Interviewer: How does an antibody grip a set of helices where greasy side chains lie among amides and charges, covering the former without leaving the latter short of partners? The target is a plant SKP1-like protein, and the binder is an antibody Fv.

The target sequence is: MDEKVKLRSADGEIFEVDADVAFSSLTIKNMIEDTGASTPVPVPNVNSKVLSKIIEYCNYHVEQERKAGNADEQTKSQLETESKRWDKDYINVDQAVLYDLILAANFLNIKGLLDLCCQTVAEIIKGKTPEQIRQYFHIKNDFTPEEEEEVRKENQWAFE

The starting heavy and light chains are: VH: QVQLVQSGAEVKKPGASVKVSCKASGYSFTKAPINWVRQAPRQGLEWMGMILPIYGQTRYAQKFKDRVTMTRDTSTSTVYMELSSLRSEDTAVYYCARGSLALLVLLFDYWGQGTLVTVSS VL: DIVMTQTPLSLSVTPGQPASISCRSSESLDDSDGLLFLYWYLHKPGQPPQLLIYLISVRASGVPDRFSGSGSGTDFTLKISRVEAEDVGVYYCMQSSLFLSTFGGGTKVEIK

Backbone model:
Amino acid sequence: MDEKVKLRSADGEIFEVDADVAFSSLTIKNMIEDTGASTPVPVPNVNSKVLSKIIEYCNYHVEQERKAGNADEQTKSQLETESKRWDKDYINVDQAVLYDLILAANFLNIKGLLDLCCQTVAEIIKGKTPEQIRQYFHIKNDFTPEEEEEVRKENQWAFE
Amino acid sequence: QVQLVQSGAEVKKPGASVKVSCKASGYSFTKAPINWVRQAPRQGLEWMGMILPIYGQTRYAQKFKDRVTMTRDTSTSTVYMELSSLRSEDTAVYYCARGSLALLVLLFDYWGQGTLVTVSS
Amino acid sequence: DIVMTQTPLSLSVTPGQPASISCRSSESLDDSDGLLFLYWYLHKPGQPPQLLIYLISVRASGVPDRFSGSGSGTDFTLKISRVEAEDVGVYYCMQSSLFLSTFGGGTKVEIK
């Protein structure tokens, strides 16, 4: 599809995406079907940092589906291998970003992304000793006052 | 330092509603989930549900889903649990508990002090 | 919802002796995308519950090493190698999936 949809993040940034990319989110798809997309579709409470990362995932996988269309079995297998490698690089993020993606993917109902995130958490835990887990999670447990203020700013404009 | 402070004890009649507040401080309120857990006299702990303050998304235990509503106010860093159609068996201490940012919402590392709700005729 | 069953319901222990508490889930926790979220809490009268163990076997900060957790599949165990007077209370296992949690029925530990 060549149609474009504009999405508005909670902090007001506009993202233009193909309609089938937007439809990767069942939450966004339902919004578009209910109210149309003639104006930017608000994505409530998802800031631009998280939305950008989500759109990156959706863009890539929609493109992979387009390539797989009527492809033979060998080409589909190659595309799947490429997608798994891409996913590994894509989700190679720190724990805070991974956590934000889990919450947003669940809210936006993007099953593939949620599954990737949950698998990644399992892999992070599986290879660690109890002491390593304690150290890993202790380092990433809390936001600083500066991070808390930044999050408040990012959410404030969405409700004015 | 992380702190969860709950509203005071309440006495209610059967059929009424109660709304318990939980004010959070010392961390980024919007990114950590808040869970509600209760304990009736001589009974075990009972998970009621959770709210994700950043999105306002909620999940409720099946037992309570028709009677419980959880909301939040990000400007005051406060979550609310409202339980309607109260019965005597709803007499309990109600706790809010923070989910860990590092674990998928369900490690309860910090707890409020508890709110006693008494339902009597 | 997953059901968590604890045994025994109560335990009376001579000071300095070991204690063992069993928790069984209605479904295997191994098979759920590799996410094994099993926790142990201690609830003392007049206090909020305290986290003892997370992720089956990891002690929370400040928890003495006499507490240990183990298990897999449907069967999980909390052990106290030497019970002390301060260990009195009700112990709960808890399972969580991504957005849904379930407590076990509790095990009361008392000193003889």

Designer: The structures and binding effects I describe all come from a model, so experiments could tell a different story. Numbering runs sequentially along each chain and follows no antibody scheme. Binder residues are always called heavy or light, and the others are the target's.

Interviewer: The first candidate combines heavy Ser100Gly, heavy Val105Asp and light Leu98Ala. What do the original residues do?

Designer: The heavy pair sits in CDR-H3 without lasting target contacts, while light Leu98, in CDR-L3, rests on Leu114 and Cys118. The result is a large predicted loss, and no reliable pose emerges. Loop flexibility, added charge or lost packing could each be responsible.

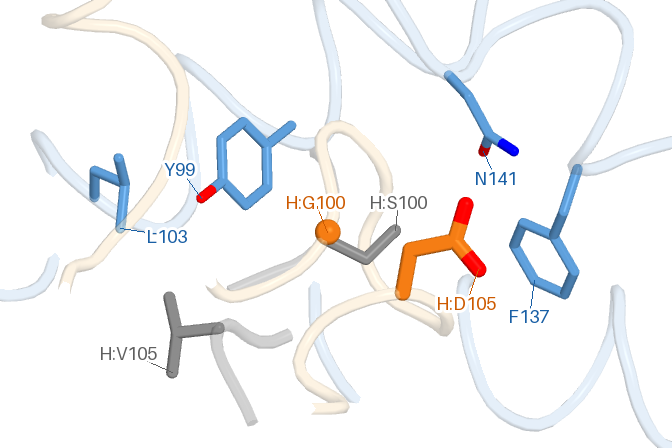
Heavy Val105Asp and Ser100Gly overlaid on the earlier pose near target Tyr99 and Phe137, with old side chains gray, new ones orange and target residues blue. Here and below, any dashes link polar atoms that lie close in one sampled model; the text follows the consensus of the predictions, so the two can differ.

Interviewer: What about light Asp31Leu?

Designer: This CDR-L1 aspartate has no regular partner. The swap ranks better and becomes our baseline, the design to beat. The pose shifts and leucine meets Ile125, probably covering a nonpolar patch that suits a carboxylate poorly.

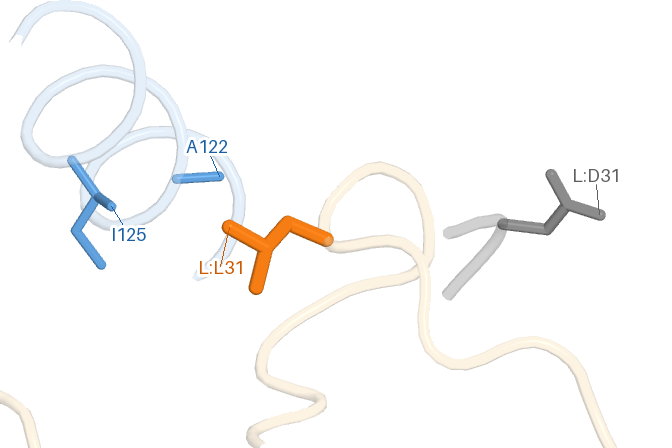
Light Asp31Leu beside target Ala122 and Ile125.

Interviewer: How do heavy Tyr55His, heavy Arg59Ser and light Leu35Trp fare together?

Designer: In CDR-H2, heavy Tyr55 lies against Asn45, Val46, Leu103, Ala104 and Phe107, and heavy Arg59 hydrogen-bonds to Asn106. Light Leu35, in CDR-L1, touches Cys118 and Val121. The candidate ranks far worse and is dropped. It cannot be placed with confidence; disturbing several working contacts at once is a plausible cause.

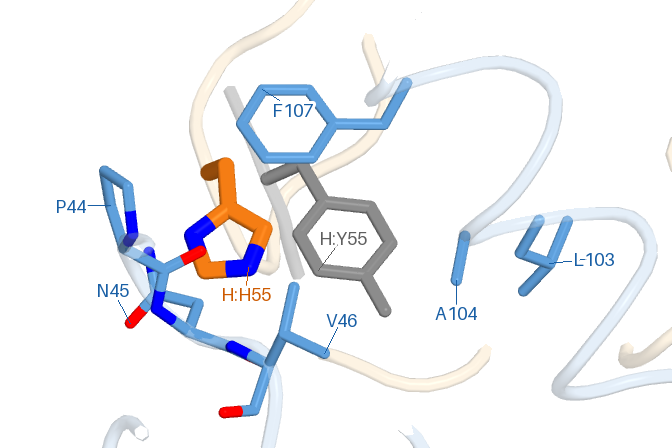
Heavy Tyr55His overlaid on the earlier pose among target Asn45, Val46, Leu103 and Phe107.

Interviewer: And heavy Leu106Ile?

Designer: This CDR-H3 leucine makes no persistent contact, and the swap is predicted to be neutral. The pose moves, but isoleucine finds no partner either, and the baseline stands.

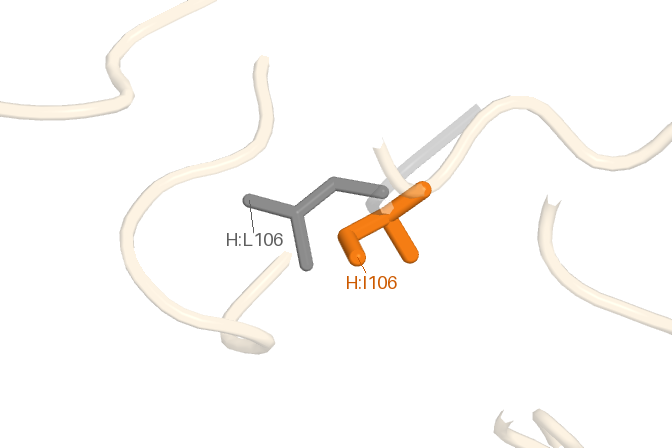
Heavy Leu106Ile, with no target residue close enough to draw.

Interviewer: What does the same exchange do in CDR-H2, as heavy Leu52Ile?

Designer: That leucine leans on target Leu103. Here there is a predicted gain, and the swap is kept. Isoleucine has the same partner, while in the shifted pose heavy Gln57 leaves Phe107 and light Val58 leaves Ile133. Branching nearer the backbone may seat the loop differently, but the contacts don't explain the gain.

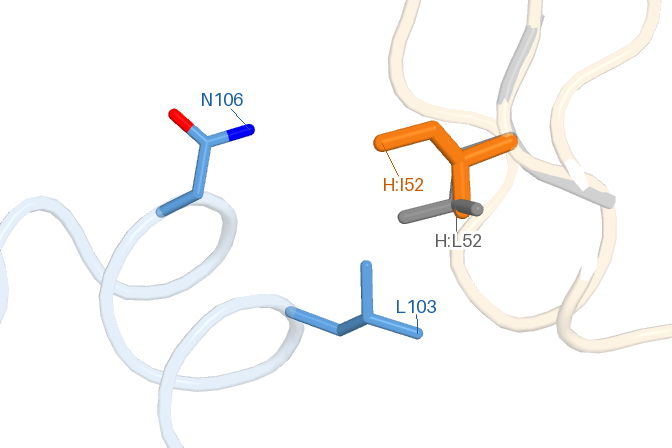
Heavy Leu52Ile near target Leu103 and Asn106.

Interviewer: What happens with heavy Val105Ile?

Designer: The valine has no stable contact. The candidate ranks about the same and is set aside, although isoleucine reaches Phe137 and Ile139 as the pose adjusts. Extra contact need not improve predicted binding.

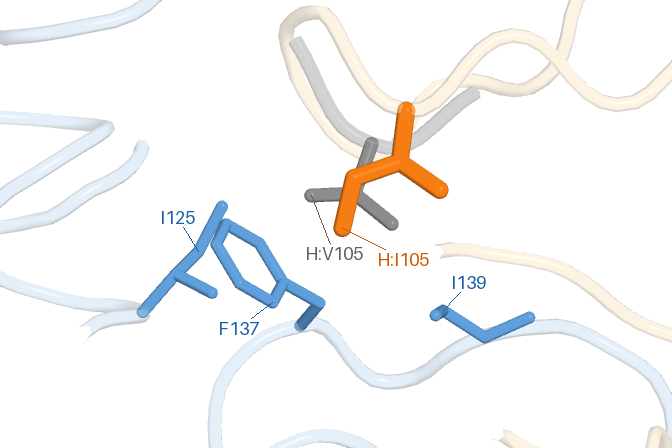
Heavy Val105Ile near target Ile125, Phe137 and Ile139.

Interviewer: Take heavy Leu103Tyr with light Ser61Trp and light Phe99Met.

Designer: Heavy Leu103, in CDR-H3, touches Phe137. Light Ser61, in CDR-L2, hydrogen-bonds to Asp142, and light Phe99, in CDR-L3, covers target Leu103 and Asn106. The combination is predicted to be strongly deleterious and is discarded.

In the altered pose, tyrosine hydrogen-bonds to Gln95 and lies among Leu98, Val121, Tyr136 and Phe137. Tryptophan meets Lys140 but lacks the Asp142 bond, and methionine only grazes Ile102 and Asn106. Added bulk may displace the binder, though no single swap can be blamed.

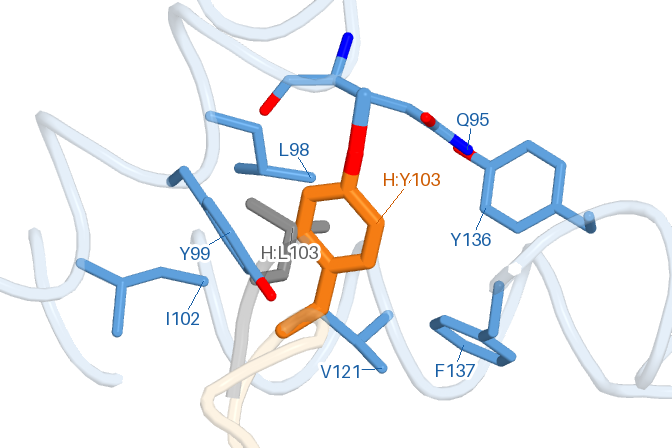
Heavy Leu103Tyr among target Gln95, Leu98, Val121, Tyr136 and Phe137.

Interviewer: How about heavy Tyr110Leu?

Designer: This tyrosine, at the end of CDR-H3, doesn't consistently engage the target. The ranking is essentially unchanged, so the baseline stays. Leucine is equally unengaged, though a shift brings heavy Val105 and light Leu55 onto Phe137.

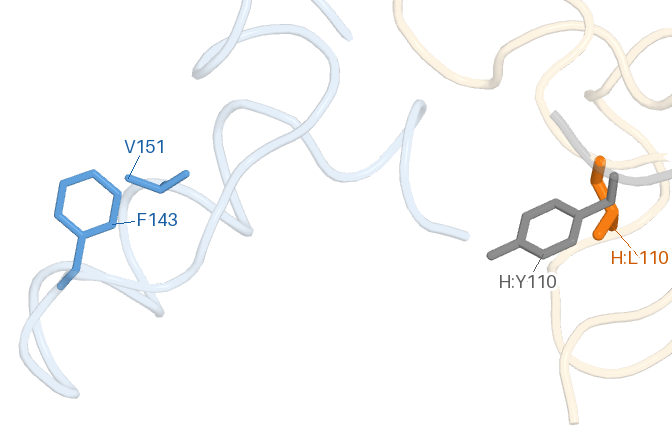
Heavy Tyr110Leu with target Phe143 and Val151.

Interviewer: And light Ser61Met?

Designer: The serine has that hydrogen bond to Asp142. Neither a gain nor a loss is predicted, and the swap isn't kept. Methionine lies against Asp142 with a backbone hydrogen bond, so one interaction may simply stand in for another.

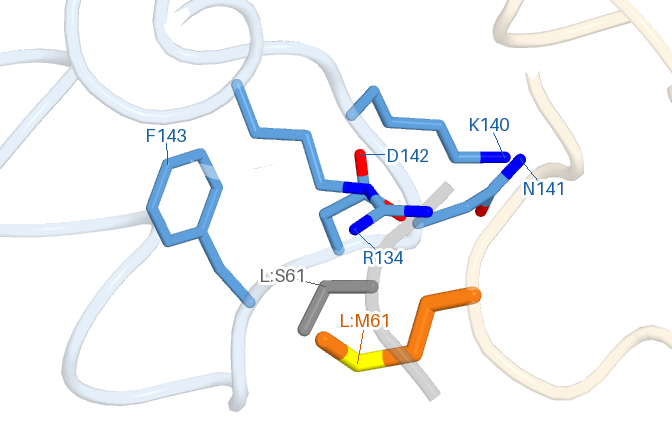
Light Ser61Met near target Lys140, Asn141 and Asp142.

Interviewer: What comes of heavy Ala102Gly, heavy Val105Ile and light Phe37Ser?

Designer: Heavy Ala102, in CDR-H3, touches Phe137, heavy Val105 has no regular partner, and light Phe37, in CDR-L1, rests on Ile125. Together the swaps are predicted to be beneficial, and all enter the baseline.

Glycine makes a backbone hydrogen bond to Gln95, isoleucine takes up Phe137, and serine has no lasting contact. In the new pose, heavy Leu104 trades Ile102 for Gln95 and Leu98, and light Leu31 regains Ile125, while light Leu55 and light Phe99 lose some packing. The smaller residues may let CDR-H3 settle differently. Heavy Val105Ile alone is neutral, so the gain seems to need at least one of the other swaps.

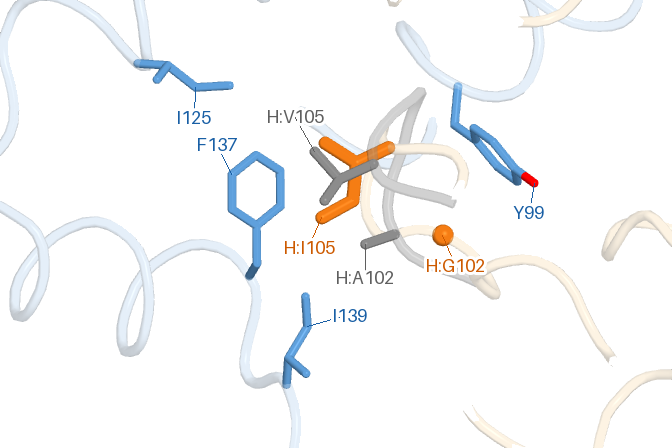
Heavy Ala102Gly and Val105Ile near target Tyr99, Ile125, Phe137 and Ile139.

Interviewer: How does heavy Leu106Ile behave on this baseline?

Designer: The leucine still lacks a steady partner, and the candidate again ranks level. The pose shifts without engaging the isoleucine, so leucine stays.

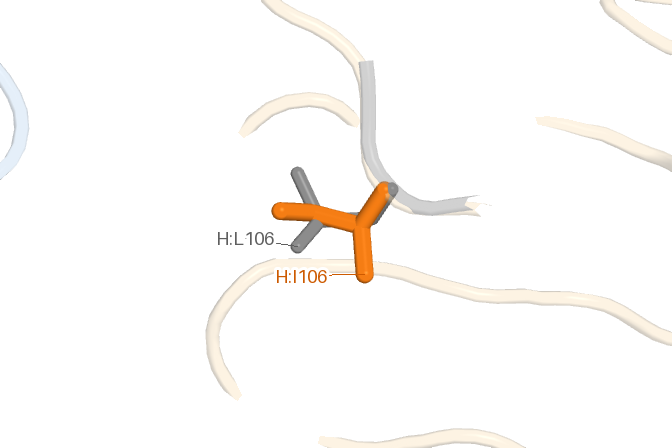
Heavy Leu106Ile, with no target residue within drawing range.

Interviewer: What about heavy Ser28Thr, in CDR-H1?

Designer: The serine has no persistent contact. This swap is predicted to be neutral and is left behind. Threonine makes none either, and the shifted pose loses the salt bridge from heavy Lys31 to Asp100, apparently at little net cost.

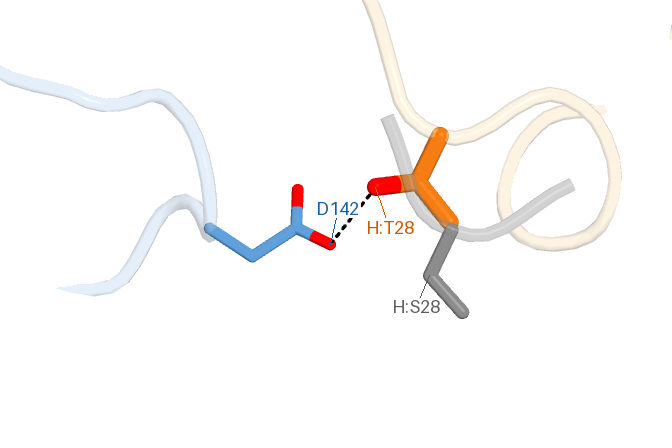
Heavy Ser28Thr with target Asp142.

Interviewer: And light Leu31Tyr?

Designer: The leucine now nestles against Val121, Ala122 and Ile125. Tyrosine brings a predicted loss, so leucine remains. The ring only brushes Ala122 and the pose changes: heavy Leu103 gains contacts, but heavy Gly102 and heavy Leu104 both lose Gln95. Tyrosine is probably the wrong size or shape for this patch.

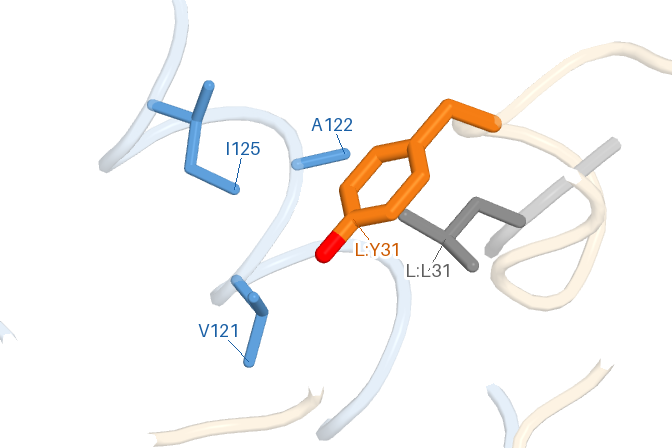
Light Leu31Tyr beside target Val121, Ala122 and Ile125.

Interviewer: Consider heavy Leu104His, heavy Ile105Val and light Val58Asp.

Designer: Heavy Leu104 sits against Gln95, Leu98, Tyr99 and Val121, and heavy Ile105 against Phe137. Light Val58, in CDR-L2, covers Pro130, Ile133 and Arg134. This candidate ranks far worse and goes no further.

The pose shifts, with histidine over at Phe137 and Ile139, valine disengaged and aspartate just skimming Pro130. Heavy Gln57 also loses its hydrogen bonds to Asn106. Polar groups at nonpolar contacts are a likely cause, though their effects can't be separated.

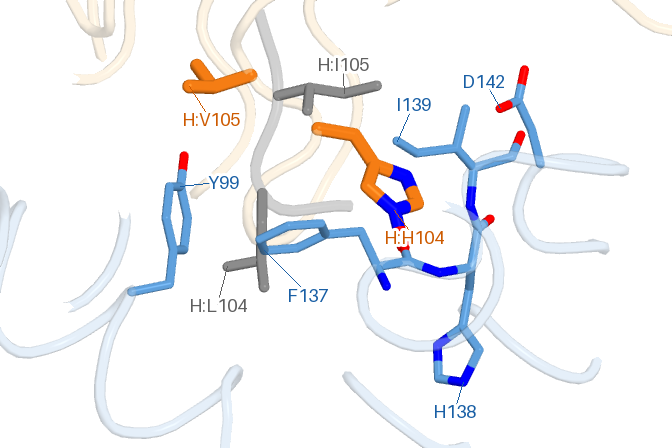
Heavy Leu104His and Ile105Val near target Tyr99, Phe137 and Ile139.

Interviewer: What if heavy Gly102Ala, heavy Ile105Val and light Leu31Asp restore those starting residues?

Designer: The glycine bonds to Gln95, the isoleucine touches Phe137, and the leucine covers Val121, Ala122 and Ile125. Reverting them is predicted to be deleterious, and the baseline holds. Valine keeps Phe137 in the shifted pose, but alanine makes only glancing contacts without the hydrogen bond, and aspartate leaves its patch. The earlier single swap at light 31 suggests that aspartate explains part of the loss.

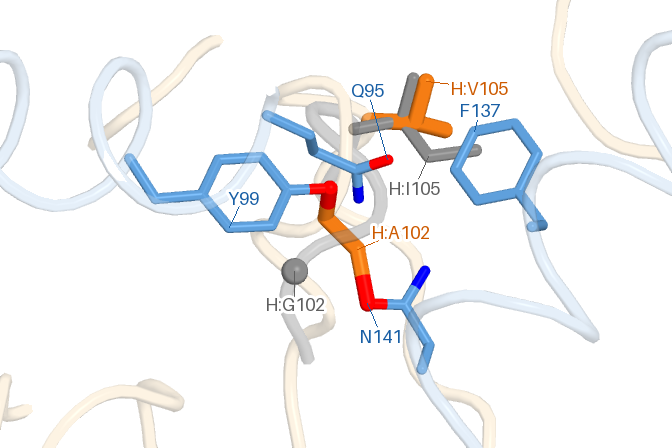
Heavy Gly102Ala and Ile105Val near target Gln95, Tyr99 and Phe137.

Interviewer: How does light Leu31Thr compare?

Designer: It replaces the same leucine on Val121, Ala122 and Ile125. It ranks worse and isn't adopted. Threonine holds no steady contact, and as the pose moves, heavy Gln57 and heavy Arg59 each lose a hydrogen bond to Asn106. Like aspartate, it seems to offer too little nonpolar surface, whereas tyrosine seems to fit poorly.

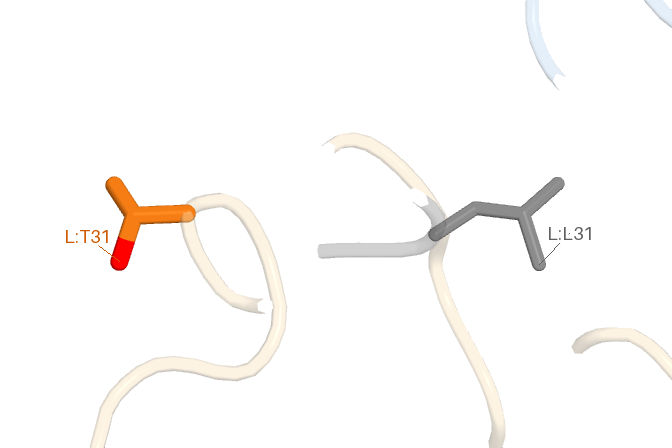
Light Leu31Thr, with no target residue near enough to show.

Interviewer: Which design is best overall?

Designer: The one carrying heavy Leu52Ile, heavy Ala102Gly, heavy Val105Ile, light Asp31Leu and light Phe37Ser. It ranks far better than the start, with a confidently predicted interface.

Its sequences are: VH: QVQLVQSGAEVKKPGASVKVSCKASGYSFTKAPINWVRQAPRQGLEWMGMIIPIYGQTRYAQKFKDRVTMTRDTSTSTVYMELSSLRSEDTAVYYCARGSLGLLILLFDYWGQGTLVTVSS VL: DIVMTQTPLSLSVTPGQPASISCRSSESLDLSDGLLSLYWYLHKPGQPPQLLIYLISVRASGVPDRFSGSGSGTDFTLKISRVEAEDVGVYYCMQSSLFLSTFGGGTKVEIK

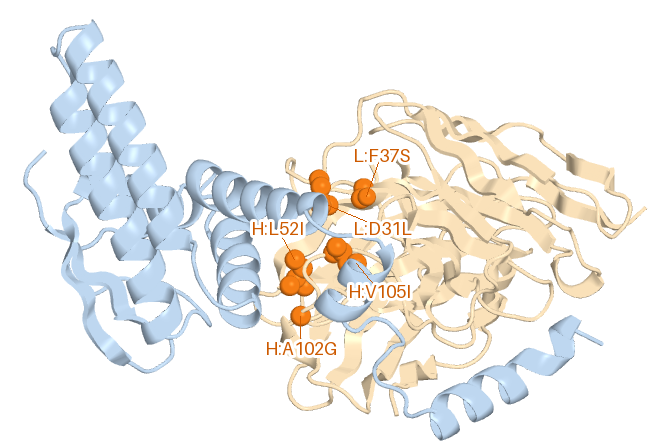
The whole final complex, with the target pale blue, the binder pale orange and side chains that differ from the start as orange spheres.

Interviewer: So what does this target want from a binder?

Designer: The predictions favor medium-sized aliphatic side chains on its nonpolar helical surfaces. The clearest case is light Leu31 against Val121, Ala122 and Ile125. Heavy Leu104 on Leu98 and Tyr99, heavy Leu103 on Phe137, light Leu35 on Cys118 and light Val58 on Pro130 and Ile133 fit that pattern, although their evidence comes from combined swaps. At heavy 52, isoleucine is favored over leucine.

The best model also spreads aromatic heavy Tyr55 across the patch around Phe107, offers Asn106 hydrogen bonds from heavy Gln57 and heavy Arg59, and has a backbone bond between heavy Gly102 and Gln95. That glycine is favored as part of a set with heavy Ile105 and light Ser37.

The swaps at heavy 28, 106 and 110, and methionine at light 61, make little predicted difference. What the predictions disfavor is aspartate, threonine or tyrosine at light 31, and combinations that put polar or much bulkier side chains where aliphatic ones already fit.